Target, a bacterial KTSC domain-containing protein: MSAKEDKFKEIFFTIKEELPSASLEIEADNVSITINSNNPDPTKISMEVTDHVYRVIYWDGYAINEYYDYQNFNKALKKFRKFSEKALINIKKFGIK

Starting antibody Fv: VH: DVQLVESGGGLVQPGGSLRLSCTVSGITLKYSLMTWVRQAPGKGLEYIGYIDFDGDTDYADSVKGRFTISKDTSKNTVYLQMNSLRAEDTAVYYCARLNYLLKLLKLWGQGTLVTVSS VL: DIQMTQSPSTLSASVGDRVTITCQSSQNFGEYNFLSWYQQKPGKAPKLLIYWADKLESGVPSRFSGSGSGTEFTLTISSLQPDDFATYYCAGYFDSYTVTFGQGTKLEIK

Modelled complex:
Amino acid sequence: MSAKEDKFKEIFFTIKEELPSASLEIEADNVSITINSNNPDPTKISMEVTDHVYRVIYWDGYAINEYYDYQNFNKALKKFRKFSEKALINIKKFGIK
Amino acid sequence: DVQLVESGGGLVQPGGSLRLSCTVSGITLKYSLMTWVRQAPGKGLEYIGYIDFDGDTDYADSVKGRFTISKDTSKNTVYLQMNSLRAEDTAVYYCARLNYLLKLLKLWGQGTLVTVSS
Amino acid sequence: DIQMTQSPSTLSASVGDRVTITCQSSQNFGEYNFLSWYQQKPGKAPKLLIYWADKLESGVPSRFSGSGSGTEFTLTISSLQPDDFATYYCAGYFDSYTVTFGQGTKLEIK
């Protein structure tokens, strides 16, 4: 539990360093990082867990909604990091949507 | 305000050992990837190694086997243990924080000088 | 083995000149061009100027610009100021966490 939470916290604090409006929510079956803004449906990276399936979701706050399913946590975490990288790069290039 | 402060530099004889410290404030070391970079007098920047969030390390070939990076998250401090020192290890040693999502070293300490001389 | 080669090694210029420094990589960077440019003055830590080849870091004067992709990158100072006399380094990331520096370009007053 705490070791998995630390993995999400490392990603979150790296994002928050550049985007102070970021927030992290950790629940038993769901983890999300949200880039808060005036947009009522802001940019979000999340992982949902149901019955041994880890679903990793990227919502860009505007048009793109991508997800992938994994049975292995480390593969899901790797994708979560890639979505976090993509989100941060896109926001730094184009601004918060 | 984020600060990275290196310490522990000084004069040491060839074959000797020295431990450098990098104390961080304004950020949490537990969630930071830390990098060591050195610069010999009048020369360029040289990557030395990093320590990641899990305590996993990497080293440049020039120091592999002689240098060890470790951390104490309770003291917010990263260490560079340098053994079997050589004259070519004479340099200013910097610690820096890698933003691994952006791939850049934005936060640097001011450095500490290590002189390896008889 | 990844190598970053800067040219020239030393450059003499006058205030007001347009200055160009080149960085060449032995390996292709790919889509995001994780190449940065740093300025360093004597006795000081390097300062980030440009990241992702062409993105200006906050607080860096607009006379600095970067360009390039793949294996060839350029730092340009459009009108050199007294504060710009320093050494410049490119730096590249090819693995997640490892950095490779160019050898540096010293920019001196003519």

The site was helical and rich in charge. One stretch ran from Asp6 to Glu18 and faced VH; the other, from Arg81 to Lys93, presented Leu88 and Ile89 among its charged side chains and met CDR-H3 and VL. Binder residues are marked VH or VL, unmarked residues belong to the target, and numbering is sequential along each chain. All structures and effects on binding were computed predictions, not measurements. Each design was compared with the baseline, the best one up to that point.

## Design 1: VH Y31I

For VH Y31I, the model indicated impaired binding. In CDR-H1, VH Tyr31 had hydrogen-bonded to Asp6 and lain against Asp6, Lys9, Glu10 and Phe13. Isoleucine has neither the hydroxyl nor the broad ring, a plausible cause, although no reliable pose emerged to confirm it.

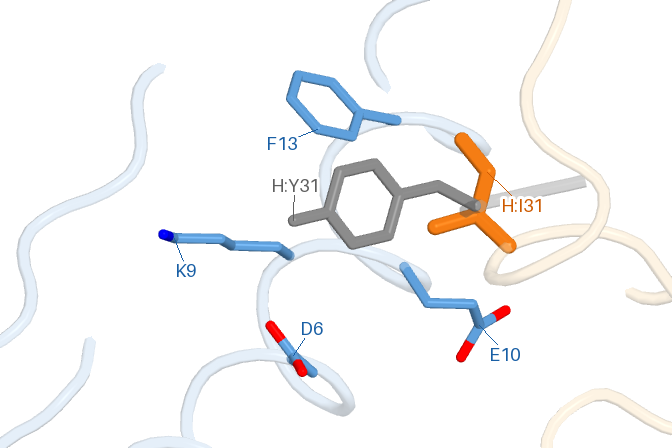
VH Y31I, with the old side chain gray, the new one orange, and target Asp6, Lys9, Glu10 and Phe13 blue. Throughout, dashed lines are the polar contacts of just the one model drawn; the discussion ignores those that don't recur across predictions.

## Design 2: VH R97H, VL F34Y

Once VH R97H and VL F34Y were made, the binder was predicted to grip more tightly. In CDR-H3, histidine traded a salt bridge with Glu17 for a hydrogen bond and packing, while VH Asn99 gained hydrogen bonds to Glu17 and the Thr14 backbone. In CDR-L1, tyrosine kept the contact with Ile89 and added a hydrogen bond to Glu85. Either replacement could have been responsible, and both entered the baseline.

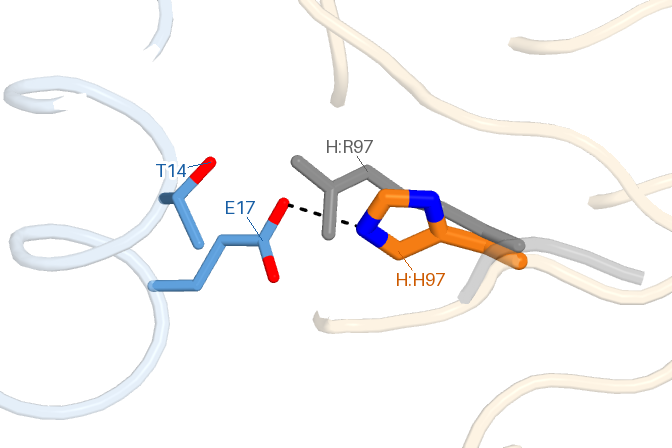
VH R97H with target Thr14 and Glu17.

## Design 3: VL Y32R

Predicted binding after VL Y32R was weaker. This CDR-L1 tyrosine had covered Glu85 and Ile89. Arginine formed a salt bridge with Glu85 but gave up that packing, and both VH Asn99 hydrogen bonds disappeared. An ion pair was apparently poor compensation for the ring.

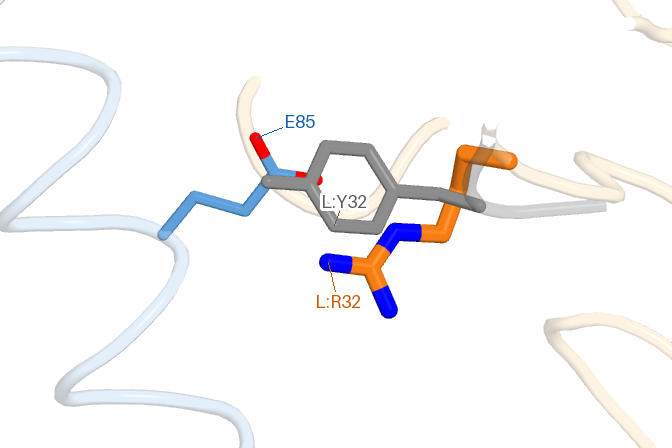
VL Y32R with target Glu85, the old binder superimposed on the new pose.

## Design 4: VH Y31Q/L101S

The binder bearing VH Y31Q/L101S was expected to stick far less well than the baseline. Besides the CDR-H1 ring, it lacked the CDR-H3 leucine that had nestled against Thr14, Glu85 and Leu88. Two polar substitutes probably stripped away too much nonpolar surface, but the complex could not be placed with confidence.

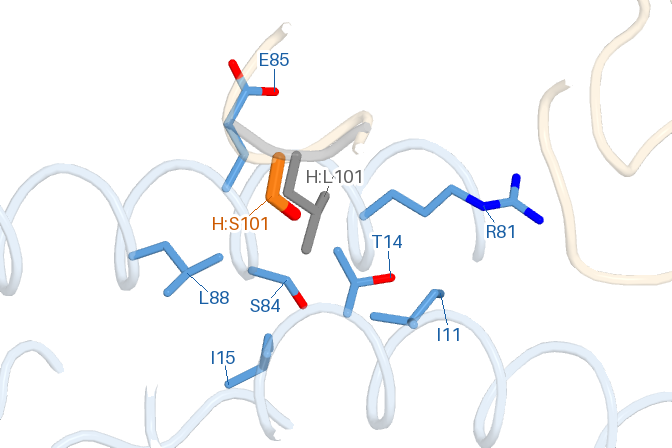
VH L101S with nearby target residues, including Thr14, Glu85 and Leu88.

## Design 5: VH F53V/K106S

Swapping in VH F53V/K106S gave a much weaker predicted binder. Valine in CDR-H2 still touched Glu10, as phenylalanine had, whereas serine in CDR-H3 forfeited the salt bridge to Glu18 and only grazed Glu17. The hydrogen bond from VH Tyr31 to Asp6 also broke. The missing charge was a likely contributor, though it was not tested alone.

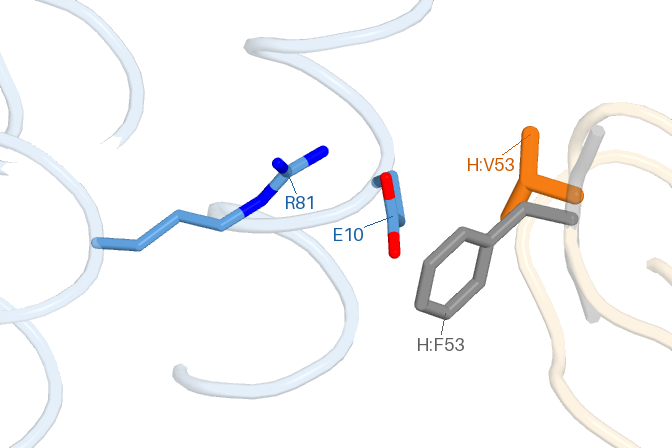
VH F53V with target Glu10 and Arg81.

## Design 6: VH Y100R

With VH Y100R, the model suggested far less avid binding. This CDR-H3 tyrosine had rested on Glu10 and Thr14 and hydrogen-bonded to Glu10. Arginine paired with Glu10 but left Thr14 and brought its positive charge close to Arg81. VH Lys103 also lost its salt bridge to Glu85.

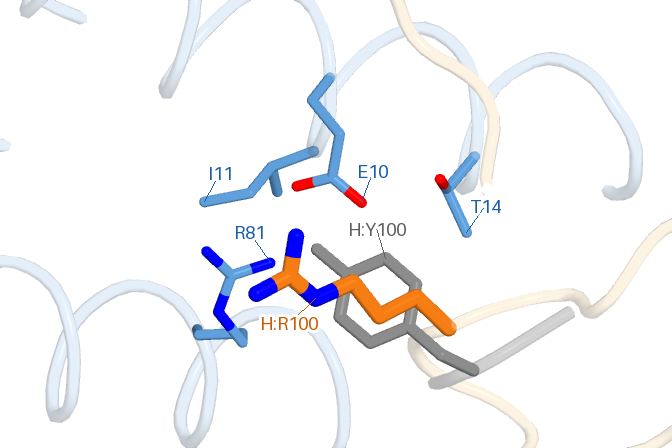
VH Y100R with target Glu10, Ile11, Thr14 and Arg81.

## Design 7: VH F53Y/Y100E

For VH F53Y/Y100E, the prediction was impaired binding. VH Tyr53 preserved the contact with Glu10. VH Glu100 formed a salt bridge with Arg81 but abandoned Glu10 and Thr14, and the hydrogen bonds of VH Asn99 were lost. Flanked by both an acid and a base, VH position 100 seemed awkward for either charge.

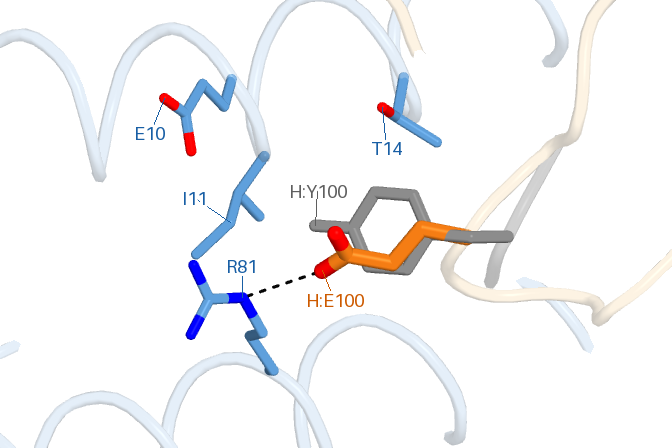
VH Y100E with target Glu10, Ile11, Thr14 and Arg81.

## Design 8: VH Y100V

Once VH Y100V was made, the modelled grip was far looser. Valine introduced no charge, but it scarcely reached Glu10 and Thr14 and could not hydrogen-bond as tyrosine had. The position evidently needed more than neutrality.

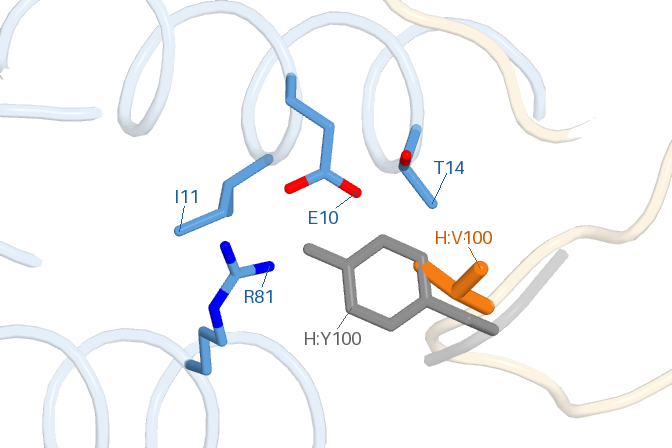
VH Y100V with target Glu10, Ile11, Thr14 and Arg81.

## Design 9: VH Y100I

Computed binding after VH Y100I was much weaker. Isoleucine kept the tyrosine's contact with Thr14 but not with Glu10, and the salt bridge between VH Lys30 and Asp6 vanished. A branched aliphatic chain appeared unable to span the surface that a flat ring had covered.

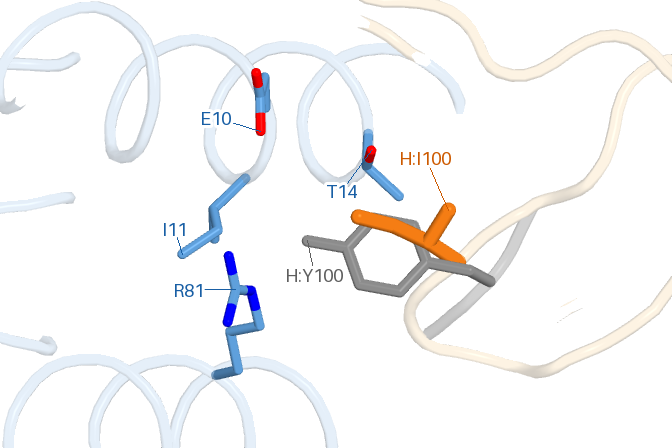
VH Y100I with target Glu10, Ile11, Thr14 and Arg81.

## Design 10: VL K55Y/T98A

The binder bearing VL K55Y/T98A was predicted to stick better than the baseline. In CDR-L2, lysine had hydrogen-bonded to the Lys92 backbone; tyrosine instead lay against Lys93. Offering a ring to that lysine's hydrocarbon stem, while removing a positive charge from a basic patch, may have helped. VL position 98, in CDR-L3, made no persistent contact before or after, so its share was unknown. Both replacements were carried forward.

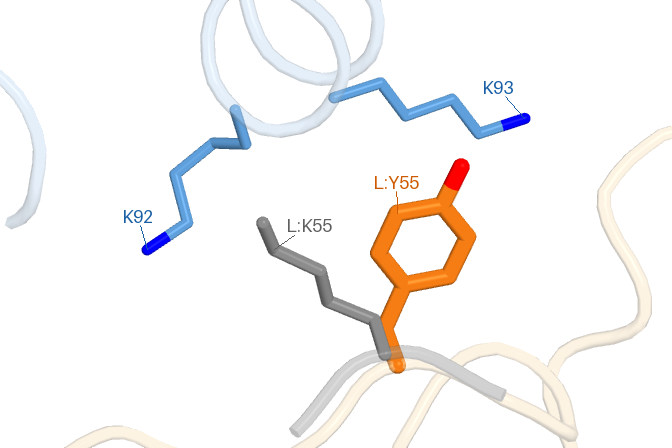
VL K55Y with target Lys92 and Lys93.

## Design 11: VH Y31R/D54W

Introducing VH Y31R/D54W produced a far weaker binder in the model. Of the tyrosine's partners, arginine retained only Phe13. In CDR-H2, tryptophan leaned on Lys7 where aspartate had formed a salt bridge, and VH Lys30 lost its pairing with Asp6. The polar hold on this end of the helix was largely undone.

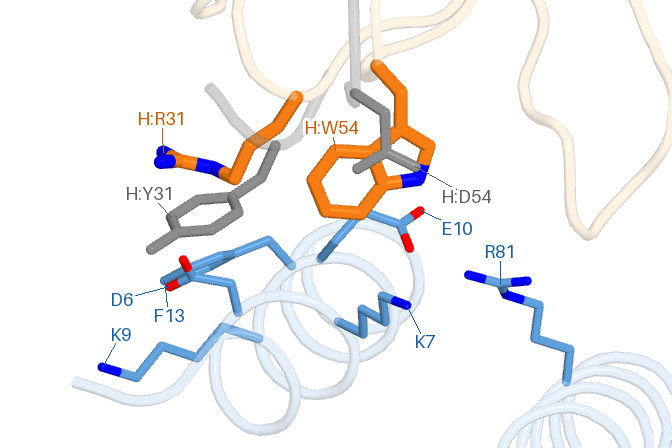
VH Y31R/D54W with target Asp6, Lys7, Lys9, Glu10, Phe13 and Arg81.

## Design 12: VH Y31V/D54G

With VH Y31V/D54G, binding was expected to be much less avid. Valine still met Glu10 and Phe13 but missed Asp6 and Lys9, and glycine offered Lys7 nothing in place of the salt bridge. Shrinking these two side chains thus removed the same links to Asp6 and Lys7 that the two replacements in design 11 had removed from these positions.

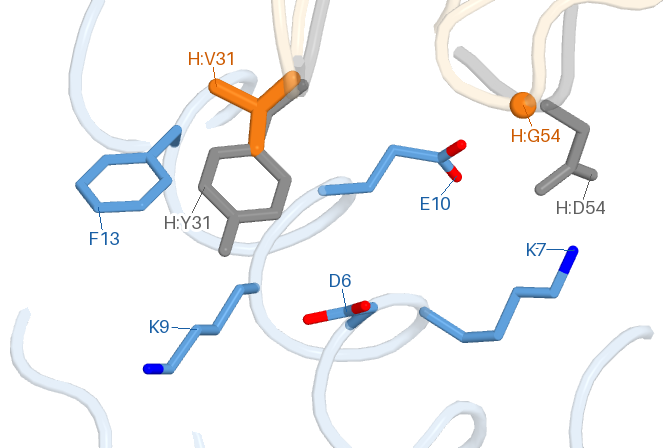
VH Y31V/D54G with target Asp6, Lys7, Lys9, Glu10 and Phe13.

## Design 13: VH H97Y, VL W52D

For VH H97Y with VL W52D, the model indicated essentially unaltered binding. VH Tyr97 stayed against Glu17 without the hydrogen bond. In CDR-L2, aspartate exchanged the tryptophan's packing across Ile89, Lys92 and Lys93 for a salt bridge with Lys93, while VL Tyr51 picked up Lys92. Gains and losses may have cancelled, and the baseline was retained.

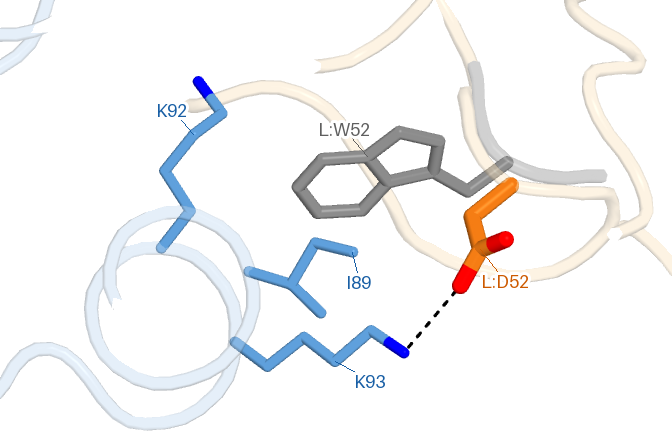
VL W52D with target Ile89, Lys92 and Lys93.

## Design 14: VH L101E, VL Y55S

Once VH L101E and VL Y55S were made, the predicted grip was far looser. No dependable pose was obtained. Glutamate would have put a charge beside Leu88 and Glu85, where leucine had fitted, and serine removed the ring from Lys93. Either could have been costly.

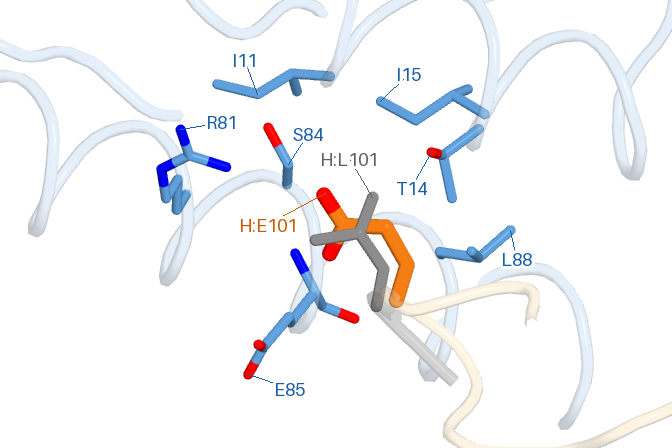
VH L101E with nearby target residues, including Thr14, Glu85 and Leu88.

## Design 15: VH L102A

Predicted binding after VH L102A was stronger. This CDR-H3 leucine had contacted Glu18, Leu88 and Ile89, whereas alanine merely brushed Leu88. Its neighbours gained, however: VH Leu104 settled against Glu18, VH Tyr100 hydrogen-bonded to Arg81, and VL Tyr55 bonded to the Lys92 backbone. The smaller side chain perhaps let the loops seat more closely. This design became the baseline.

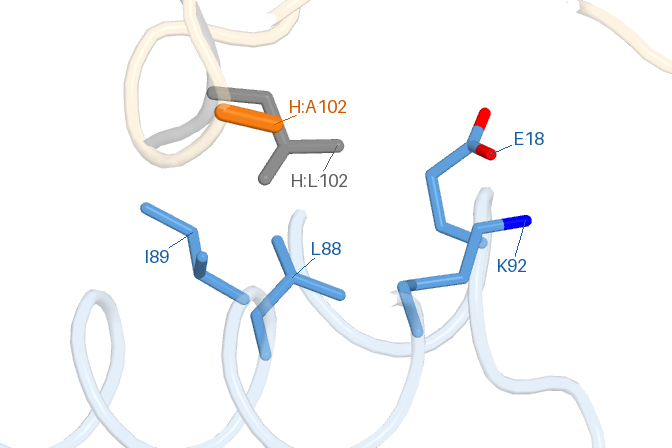
VH L102A with target Glu18, Leu88, Ile89 and Lys92.

## Design 16: VH Y100V, VL Y32V

The binder bearing VH Y100V and VL Y32V was modelled as sticking less well than the baseline. VH Val100 made only glancing contact and lost the hydrogen bonds to Glu10 and Arg81. VL Val32 kept Ile89 but no longer covered Glu85. Both valines seemed too short for their sites.

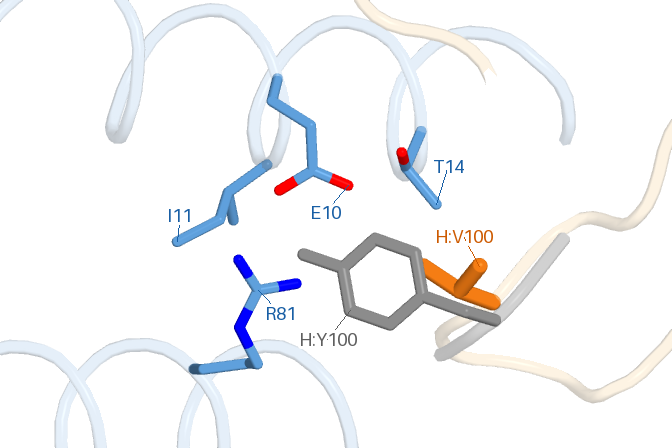
VH Y100V with target Glu10, Ile11, Thr14 and Arg81.

## Design 17: VL Y32D

Swapping in VL Y32D left a weaker predicted binder. Aspartate surrendered the packing on Glu85 and Ile89 and set its negative charge near Glu85. Repulsion may have contributed, but since arginine had also fared worse here, the absent ring was the likelier common cause.

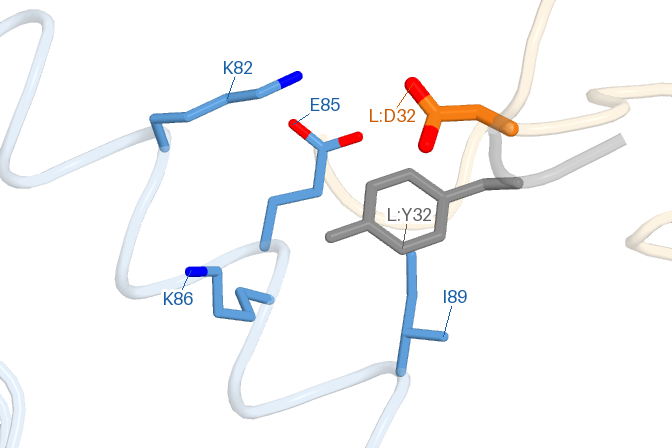
VL Y32D with target Lys82, Glu85, Lys86 and Ile89.

## Design 18: VH F53P/Y100F

With VH F53P/Y100F, the binder was expected to bind about as avidly as before. Proline kept the contact with Glu10 but not with Arg81. VH Phe100 still covered Glu10 and Thr14, despite losing both of the tyrosine's hydrogen bonds, which suggested that the ring mattered more than the hydroxyl. The baseline stood.

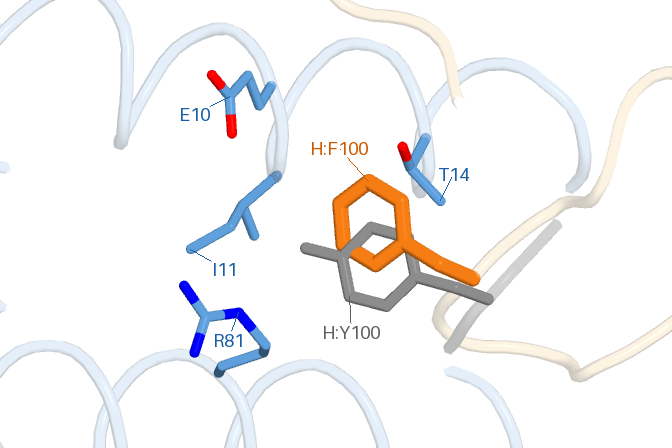
VH F53P/Y100F was examined at position 100, where Y100F is shown with target Glu10, Ile11, Thr14 and Arg81.

## The resulting binder

Design 15 was the best overall, with a confidently modelled interface and far stronger predicted binding than the start. It carried VH R97H/L102A and VL F34Y/K55Y/T98A.

Its sequence: VH: DVQLVESGGGLVQPGGSLRLSCTVSGITLKYSLMTWVRQAPGKGLEYIGYIDFDGDTDYADSVKGRFTISKDTSKNTVYLQMNSLRAEDTAVYYCAHLNYLAKLLKLWGQGTLVTVSS VL: DIQMTQSPSTLSASVGDRVTITCQSSQNFGEYNYLSWYQQKPGKAPKLLIYWADYLESGVPSRFSGSGSGTEFTLTISSLQPDDFATYYCAGYFDSYAVTFGQGTKLEIK

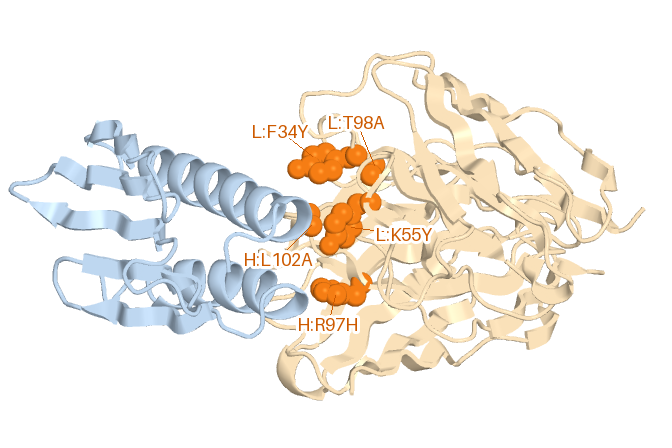
The whole final complex, with the target pale blue, the binder pale orange and the side chains that differ from the start as orange spheres.

Although the target surface was highly charged, the predictions favored aromatic rings laid across it: VH Tyr31 over Asp6 to Phe13, tyrosine or phenylalanine at VH position 100 over Glu10 and Thr14, and VL Tyr32 over Glu85 and Ile89. They also favored a small residue at VH position 102 and, as parts of paired replacements, VH His97 at Glu17, VL Tyr34 at Glu85 and VL Tyr55 at Lys92 and Lys93.

The nonpolar VH Leu101 and the salt bridges from VH Asp54 to Lys7 and VH Lys106 to Glu18 appeared worth keeping, though none was altered alone. VH position 53 and VL position 52 each tolerated a different side chain in one combination. The predictions most consistently disfavored exchanging the rings at VH positions 31 and 100 or VL position 32 for aliphatic or charged side chains, even when the exchange created a salt bridge.